A small nonpolar patch surrounded by charge poses a double problem: a binder has to cover the patch while giving the charged groups around it suitable partners or access to water. This site, on a winged helix-turn-helix transcriptional regulator from an Alphaproteobacteria bacterium, placed prolines and other small side chains between an acidic loop and a stretch rich in lysine and arginine.

Target sequence: MSVPAHKSDTKVYRLEDQIGYLLGRAQAVALGNLRRDMGDLDLTPPQLGAILKLMEVGQLSQNELGRQSGMKPATVHGVIQRLQKRGLVATAPSPDDQRRHLVSLTQSGRAMALTLADHSRRAAEKTLSPLNEAEQQELADYLRRIVPA

Starting minibinder, 69 residues: MDYFERKLKELSYLANNPEYRKKNRKYLYKEYEKLSNQIEEARKKGKLTREDFVKYEMMLEAIVEAIGQ

All structures and effects were computed, not measured, with each effect resting on how a structure prediction model scored the interface. Each step edited the template, meaning the best design so far, and was compared with it. Edits always refer to binder residues.

Step 1 combined R50S, F53R and E61T in binder helix 3, and the variant ranked lower. The edits replaced two charged side chains with small hydroxyl-bearing ones and an aromatic ring with a cation. Neither this variant nor the start could be placed reliably on the target, so contacts offered no explanation.

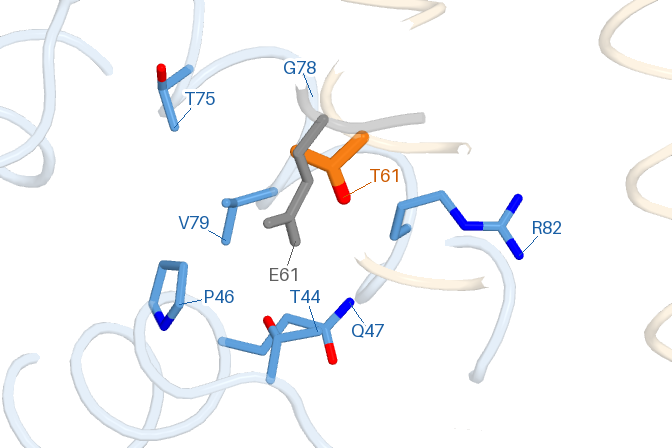
E61T near target Thr44, Pro46 and Val79, with the old side chain gray, the new one orange and target residues blue. In every panel, a dashed line is a polar contact in that particular model; the text goes by what most predictions agree on, which may be fewer bonds.

Step 2 tried E61H alone and gave a poorer predicted binder. A largely neutral ring replaced the carboxylate. The acid may have been useful, but the docking remained too uncertain to identify a partner.

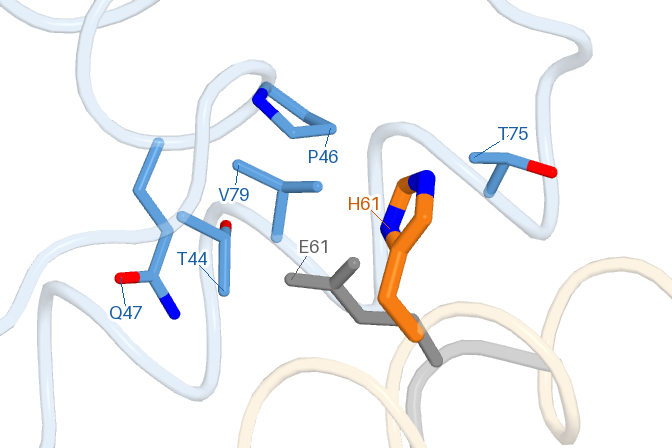
E61H with target Thr44, Pro46, Gln47, Thr75 and Val79.

In step 3, E33K in helix 2 accompanied R50Q and E61G, and the predicted effect was negative. Again no dependable arrangement emerged. Glycine tends to destabilize helices, though its effect could not be separated from the charge changes.

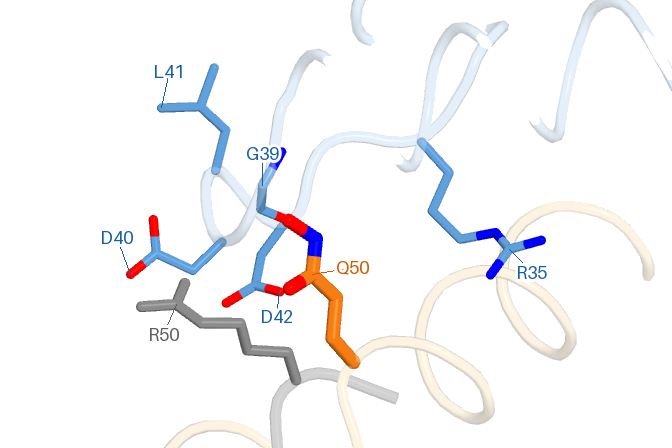
R50Q with target Arg35, Asp40 and Asp42.

Step 4, with F53D, E57Q and E61V, was inferior by the score. Helix 3 lost two acids and gained another in place of its phenylalanine. With the binder's position unresolved, the cause stayed open.

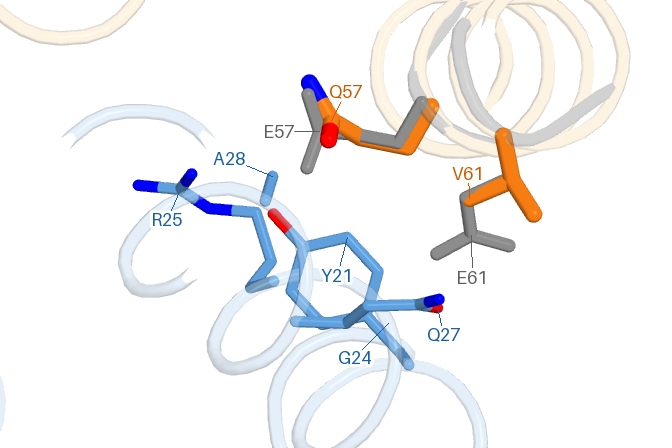
E57Q and E61V near target Tyr21, Arg25 and Gln27, with the old binder laid onto the new pose.

Step 5 reversed a single charge with E57K and ranked lower. A cation might suit the site's basic stretch less well than an acid, but there was no trustworthy geometry to support that idea. The start remained the template.

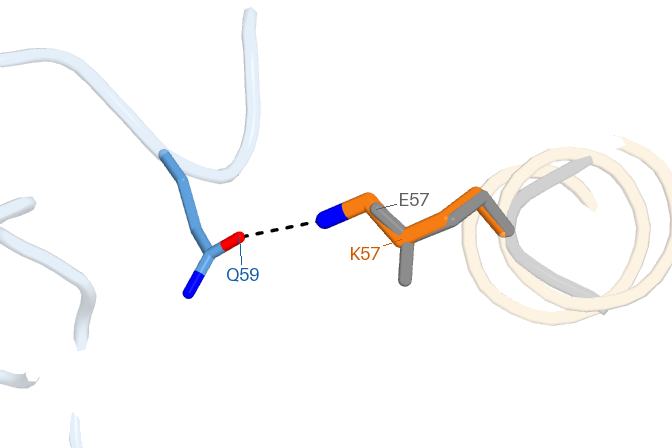
E57K near target Gln59, with the old binder superposed on the new pose.

Step 6 paired R50K with Q69D and produced a better predicted binder, the first to dock with confidence. Binder Lys50, early in helix 3, lay against Asp40 and Asp42 of the target's acidic loop, a reasonable setting for an amine. Asp69, at the binder's C terminus, had no stable partner. Arginine is also positive, so charge at position 50 did not explain the gain, and neither edit could be credited alone. Both entered the template.

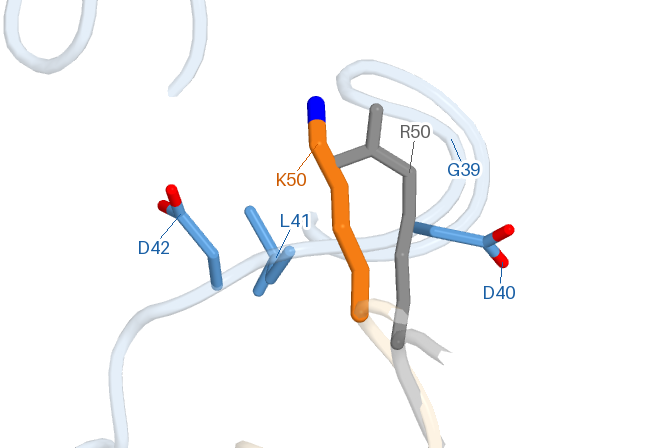
R50K with target Gly39, Asp40, Leu41 and Asp42.

For step 7, R43W in helix 2, the predicted effect was negative. Binder Arg43 had sat close to target Arg86, an apparently repulsive pairing, yet the tryptophan variant had no reliable placement. The bulky indole may have cost more than removing the like charge saved.

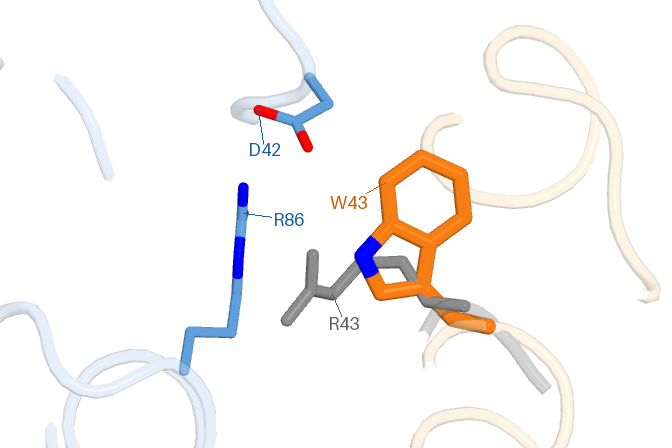
R43W with target Asp42 and Arg86.

Step 8 made the single edit F53L and ranked far lower. The ring of binder Phe53 had rested against target Asp42 and Arg86, spanning the acidic loop and the basic helix. With leucine, the docking became uncertain. The smaller side chain may have filled that space less well among this template's neighboring residues.

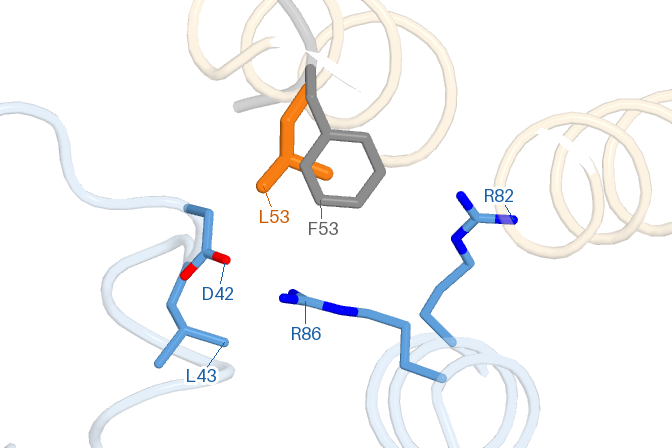
F53L with target Asp42, Leu43, Arg82 and Arg86, the variant laid onto the earlier design's pose.

Step 9 brought together E40W, R43D and K50W, giving a much poorer predicted binder. In the template, binder Glu40 had met target Lys85, binder Lys50 the acidic loop, and binder Arg43 target Arg86. Tryptophans replaced two complementary charges, which plausibly outweighed any benefit of an acid at position 43. The variant's own contacts could not be assigned.

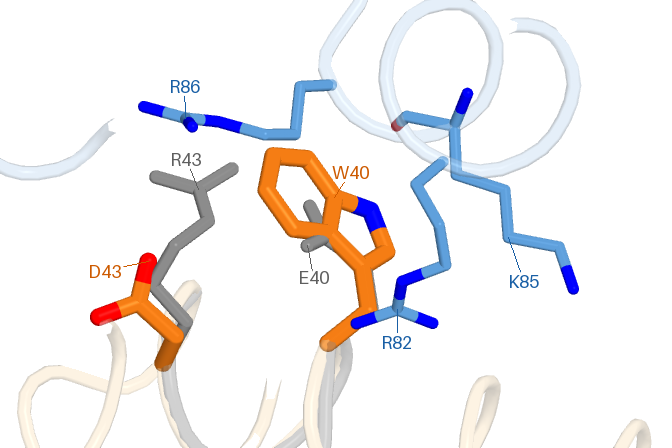
E40W and R43D with target Arg82, Lys85 and Arg86, overlaid on the earlier design's pose.

Y29N, S36T and F53I made up step 10, which was far inferior by the score. Binder Tyr29 had only grazed target Ala74, whereas binder Ser36 had lain against target Arg82 and hydrogen-bonded to it, including through the backbone. Threonine and isoleucine branch near the main chain and may have fitted poorly where Ser36 and the Phe53 ring had been. No credible complex was available to check this.

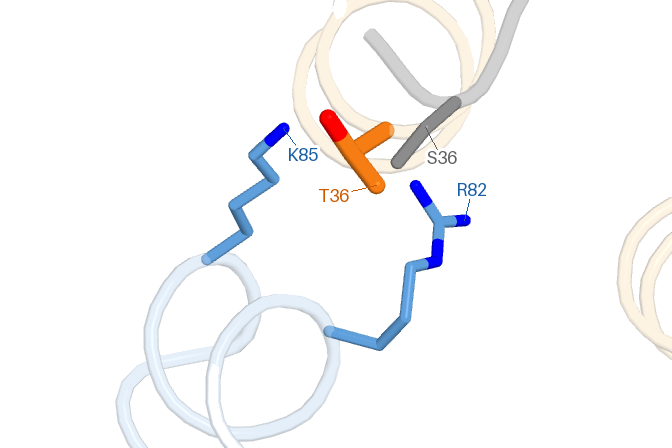
S36T with target Arg82 and Lys85, superposed on the earlier design's pose.

Step 11 introduced E33Q and E65L, with a strongly negative predicted effect. Binder Glu33 had made a hydrogen bond to target Gln81 and a salt bridge to target Lys85. Binder Glu65, late in helix 3, had formed an ion pair with target Lys72. Neutral replacements cannot keep those salt bridges, a possible reason that the variant lacked a settled position.

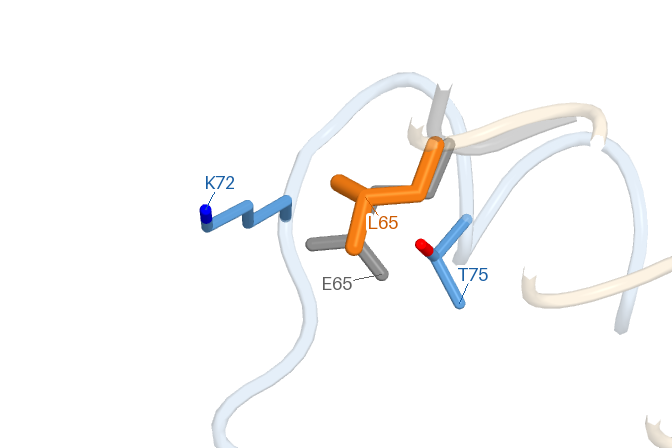
E65L with target Lys72 and Thr75.

In step 12, the combination of K50H, F53Y and E57D ranked much lower. Binder Glu57 had hydrogen-bonded to target Gln47 and formed a salt bridge with target Arg82. The edits shortened that acid, largely removed the positive charge facing the acidic loop and added a hydroxyl to the ring beside target Asp42. The docking was no longer dependable, and no single edit could be blamed.

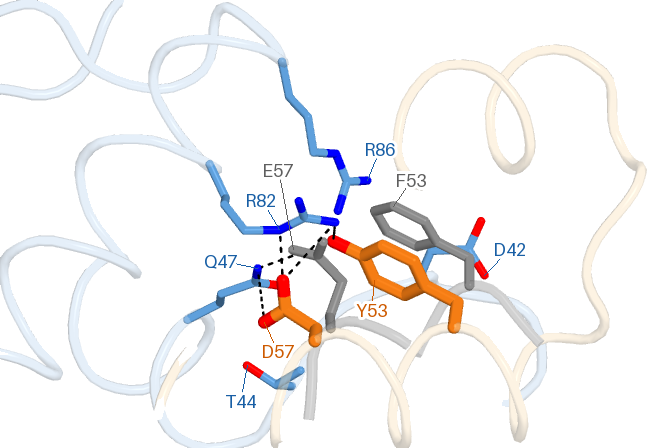
E57D and F53Y with target Asp42, Gln47, Arg82 and Arg86.

Step 13 applied F53L, E57N and G68S, and the result was superior by the score. Binder Leu53 kept the contact with target Asp42 but not with Arg86. Binder Asn57 gave up the glutamate's hydrogen bond and salt bridge, only brushing target Thr44, Gln47 and Arg82. Binder Ser68 skimmed target Ala74, as the glycine had.

Other contacts shifted too. Target Arg82 gained a hydrogen bond from binder Tyr32 and packing from binder Leu60, while binder Arg43 settled against target Arg86. Binder Glu33 lost its hydrogen bond to Gln81, and the backbone bond between binder Ser36 and Arg82 also disappeared. Since F53L alone had ranked far lower, its effect evidently depended on the accompanying edits, perhaps through this rearrangement around Arg82. All three were carried forward.

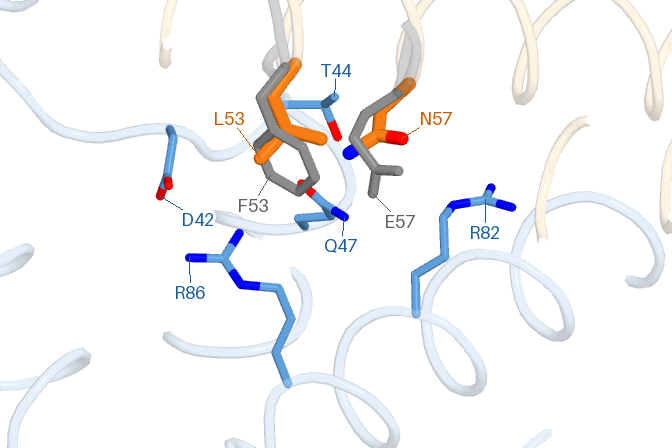
E57N and F53L with target Asp42, Thr44, Gln47, Arg82 and Arg86.

Step 14 tested Y32W, E40A and E65A and yielded a far poorer predicted binder. The edits removed the tyrosine that had hydrogen-bonded to target Arg82, along with the acids beside target Lys85 and Lys72. Losing partners all along the basic stretch probably contributed, although the new complex was too uncertain to interpret.

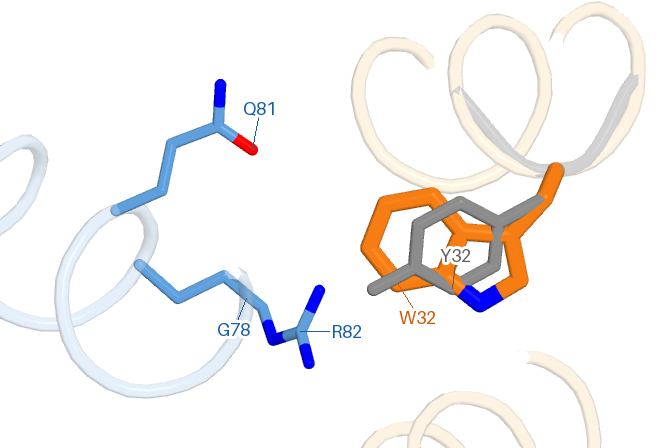
Y32W with target Gly78, Gln81 and Arg82, laid onto the earlier design's pose.

With R43K and E65K in step 15, the predicted effect was strongly negative. Lysine at binder position 43 lacked the flat guanidinium group that can stack against another arginine, here target Arg86. At position 65 it put a like charge where target Lys72 had found an acid. Either change could have accounted for the unresolved docking.

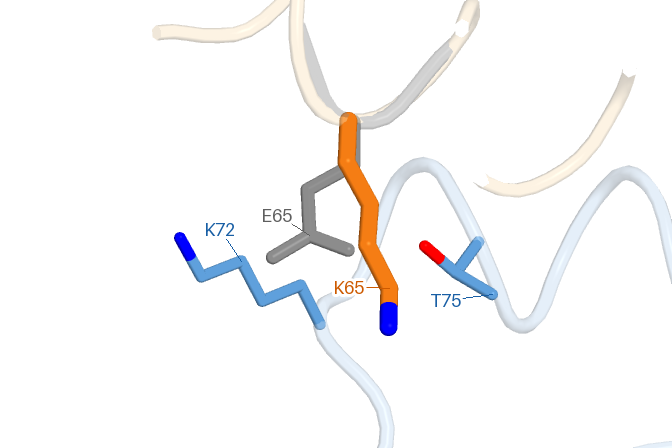
E65K with target Lys72 and Thr75, overlaid on the earlier design's pose.

Step 16, comprising S36L, E40K and E65L, ranked far below the template. The binder lost the serine hydroxyl beside target Arg82, acquired a cation near target Lys85 and gave up the acid paired with target Lys72. Each was a plausible mismatch, but none was isolated, and the variant could not be positioned with confidence.

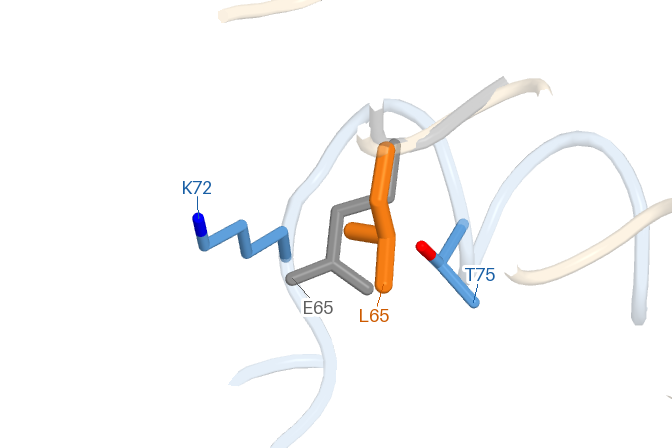
E65L with target Lys72 and Thr75, superposed on the earlier design's pose.

Step 17 made the lone edit E65D and gave a far better predicted binder. Binder Asp65 retained the glutamate's packing and salt bridge with target Lys72 and added a backbone hydrogen bond to it. New salt bridges joined binder Asp69 to target Lys72 and binder Lys50 to target Asp40, and binder Val64 came to rest on target Thr75. Keeping the charge on a side chain one methylene shorter apparently let helix 3 seat more closely at both ends. The edit joined the template.

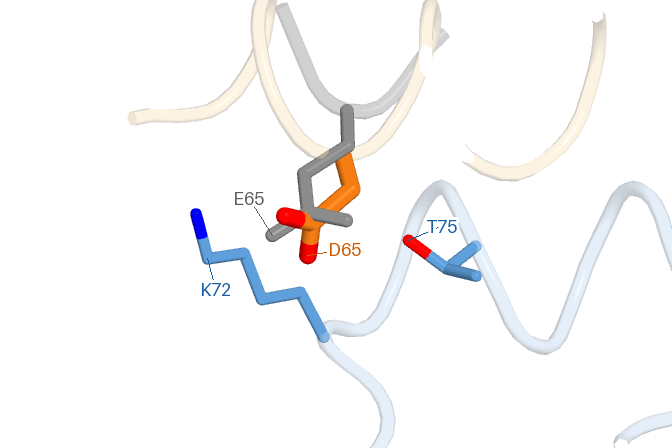
E65D with target Lys72 and Thr75.

Step 18 combined V54T and V64Y and was much inferior by the score. Binder Val54 had nestled against target Asp42 and Leu43, and binder Val64 against target Ala74 and Thr75. Threonine swapped a methyl for a hydroxyl, while tyrosine added considerable bulk. Either could have spoiled a close nonpolar fit, but the variant gave no reliable geometry to distinguish them.

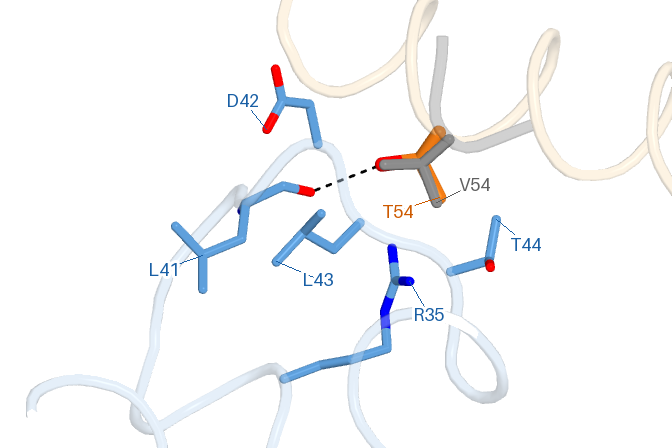
V54T with target Leu41, Asp42, Leu43 and Thr44.

The best design overall was that of step 17, which carried R50K, F53L, E57N, E65D, G68S and Q69D. It ranked far higher than the start and had a confidently predicted interface.

Final sequence: MDYFERKLKELSYLANNPEYRKKNRKYLYKEYEKLSNQIEEARKKGKLTKEDLVKYNMMLEAIVDAISD

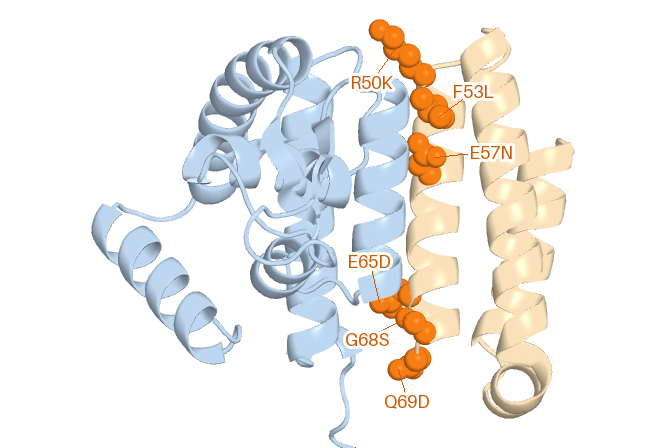
The whole final complex, with the target pale blue, the binder pale orange and side chains that differ from the start as orange spheres.

For this target, the predictions favored a binder whose helix 3 carried complementary charges at its ends: Lys50 against target Asp40 and Asp42, and a short acid at position 65, joined by the terminal Asp69, against target Lys72. Aspartate at 65 was the only gain traced to a single edit. Between those ends, binder Val54, Met58, Leu60 and Val64 supplied nonpolar packing against target Leu43, Pro45, Arg82 and Ala74 respectively. Binder Glu61 hydrogen-bonded to target Thr44 and lay over Pro46 and Val79; every variant that replaced it ranked lower, though all came before a confident docking.

On helix 2, the favored design offered the hydroxyl-bearing Tyr32 and Ser36 to target Arg82, Glu40 to target Lys85 and, despite the like charge, Arg43 to target Arg86. Leucine at binder position 53 was favored only in the company of Asn57 and Ser68. The predictions disfavored tryptophan at 43 and, on the weaker evidence of combined edits, neutral or positive residues at 40 and 65, bulkier residues at 32, 36 and 64, a ring at 50 and a polar residue at 54.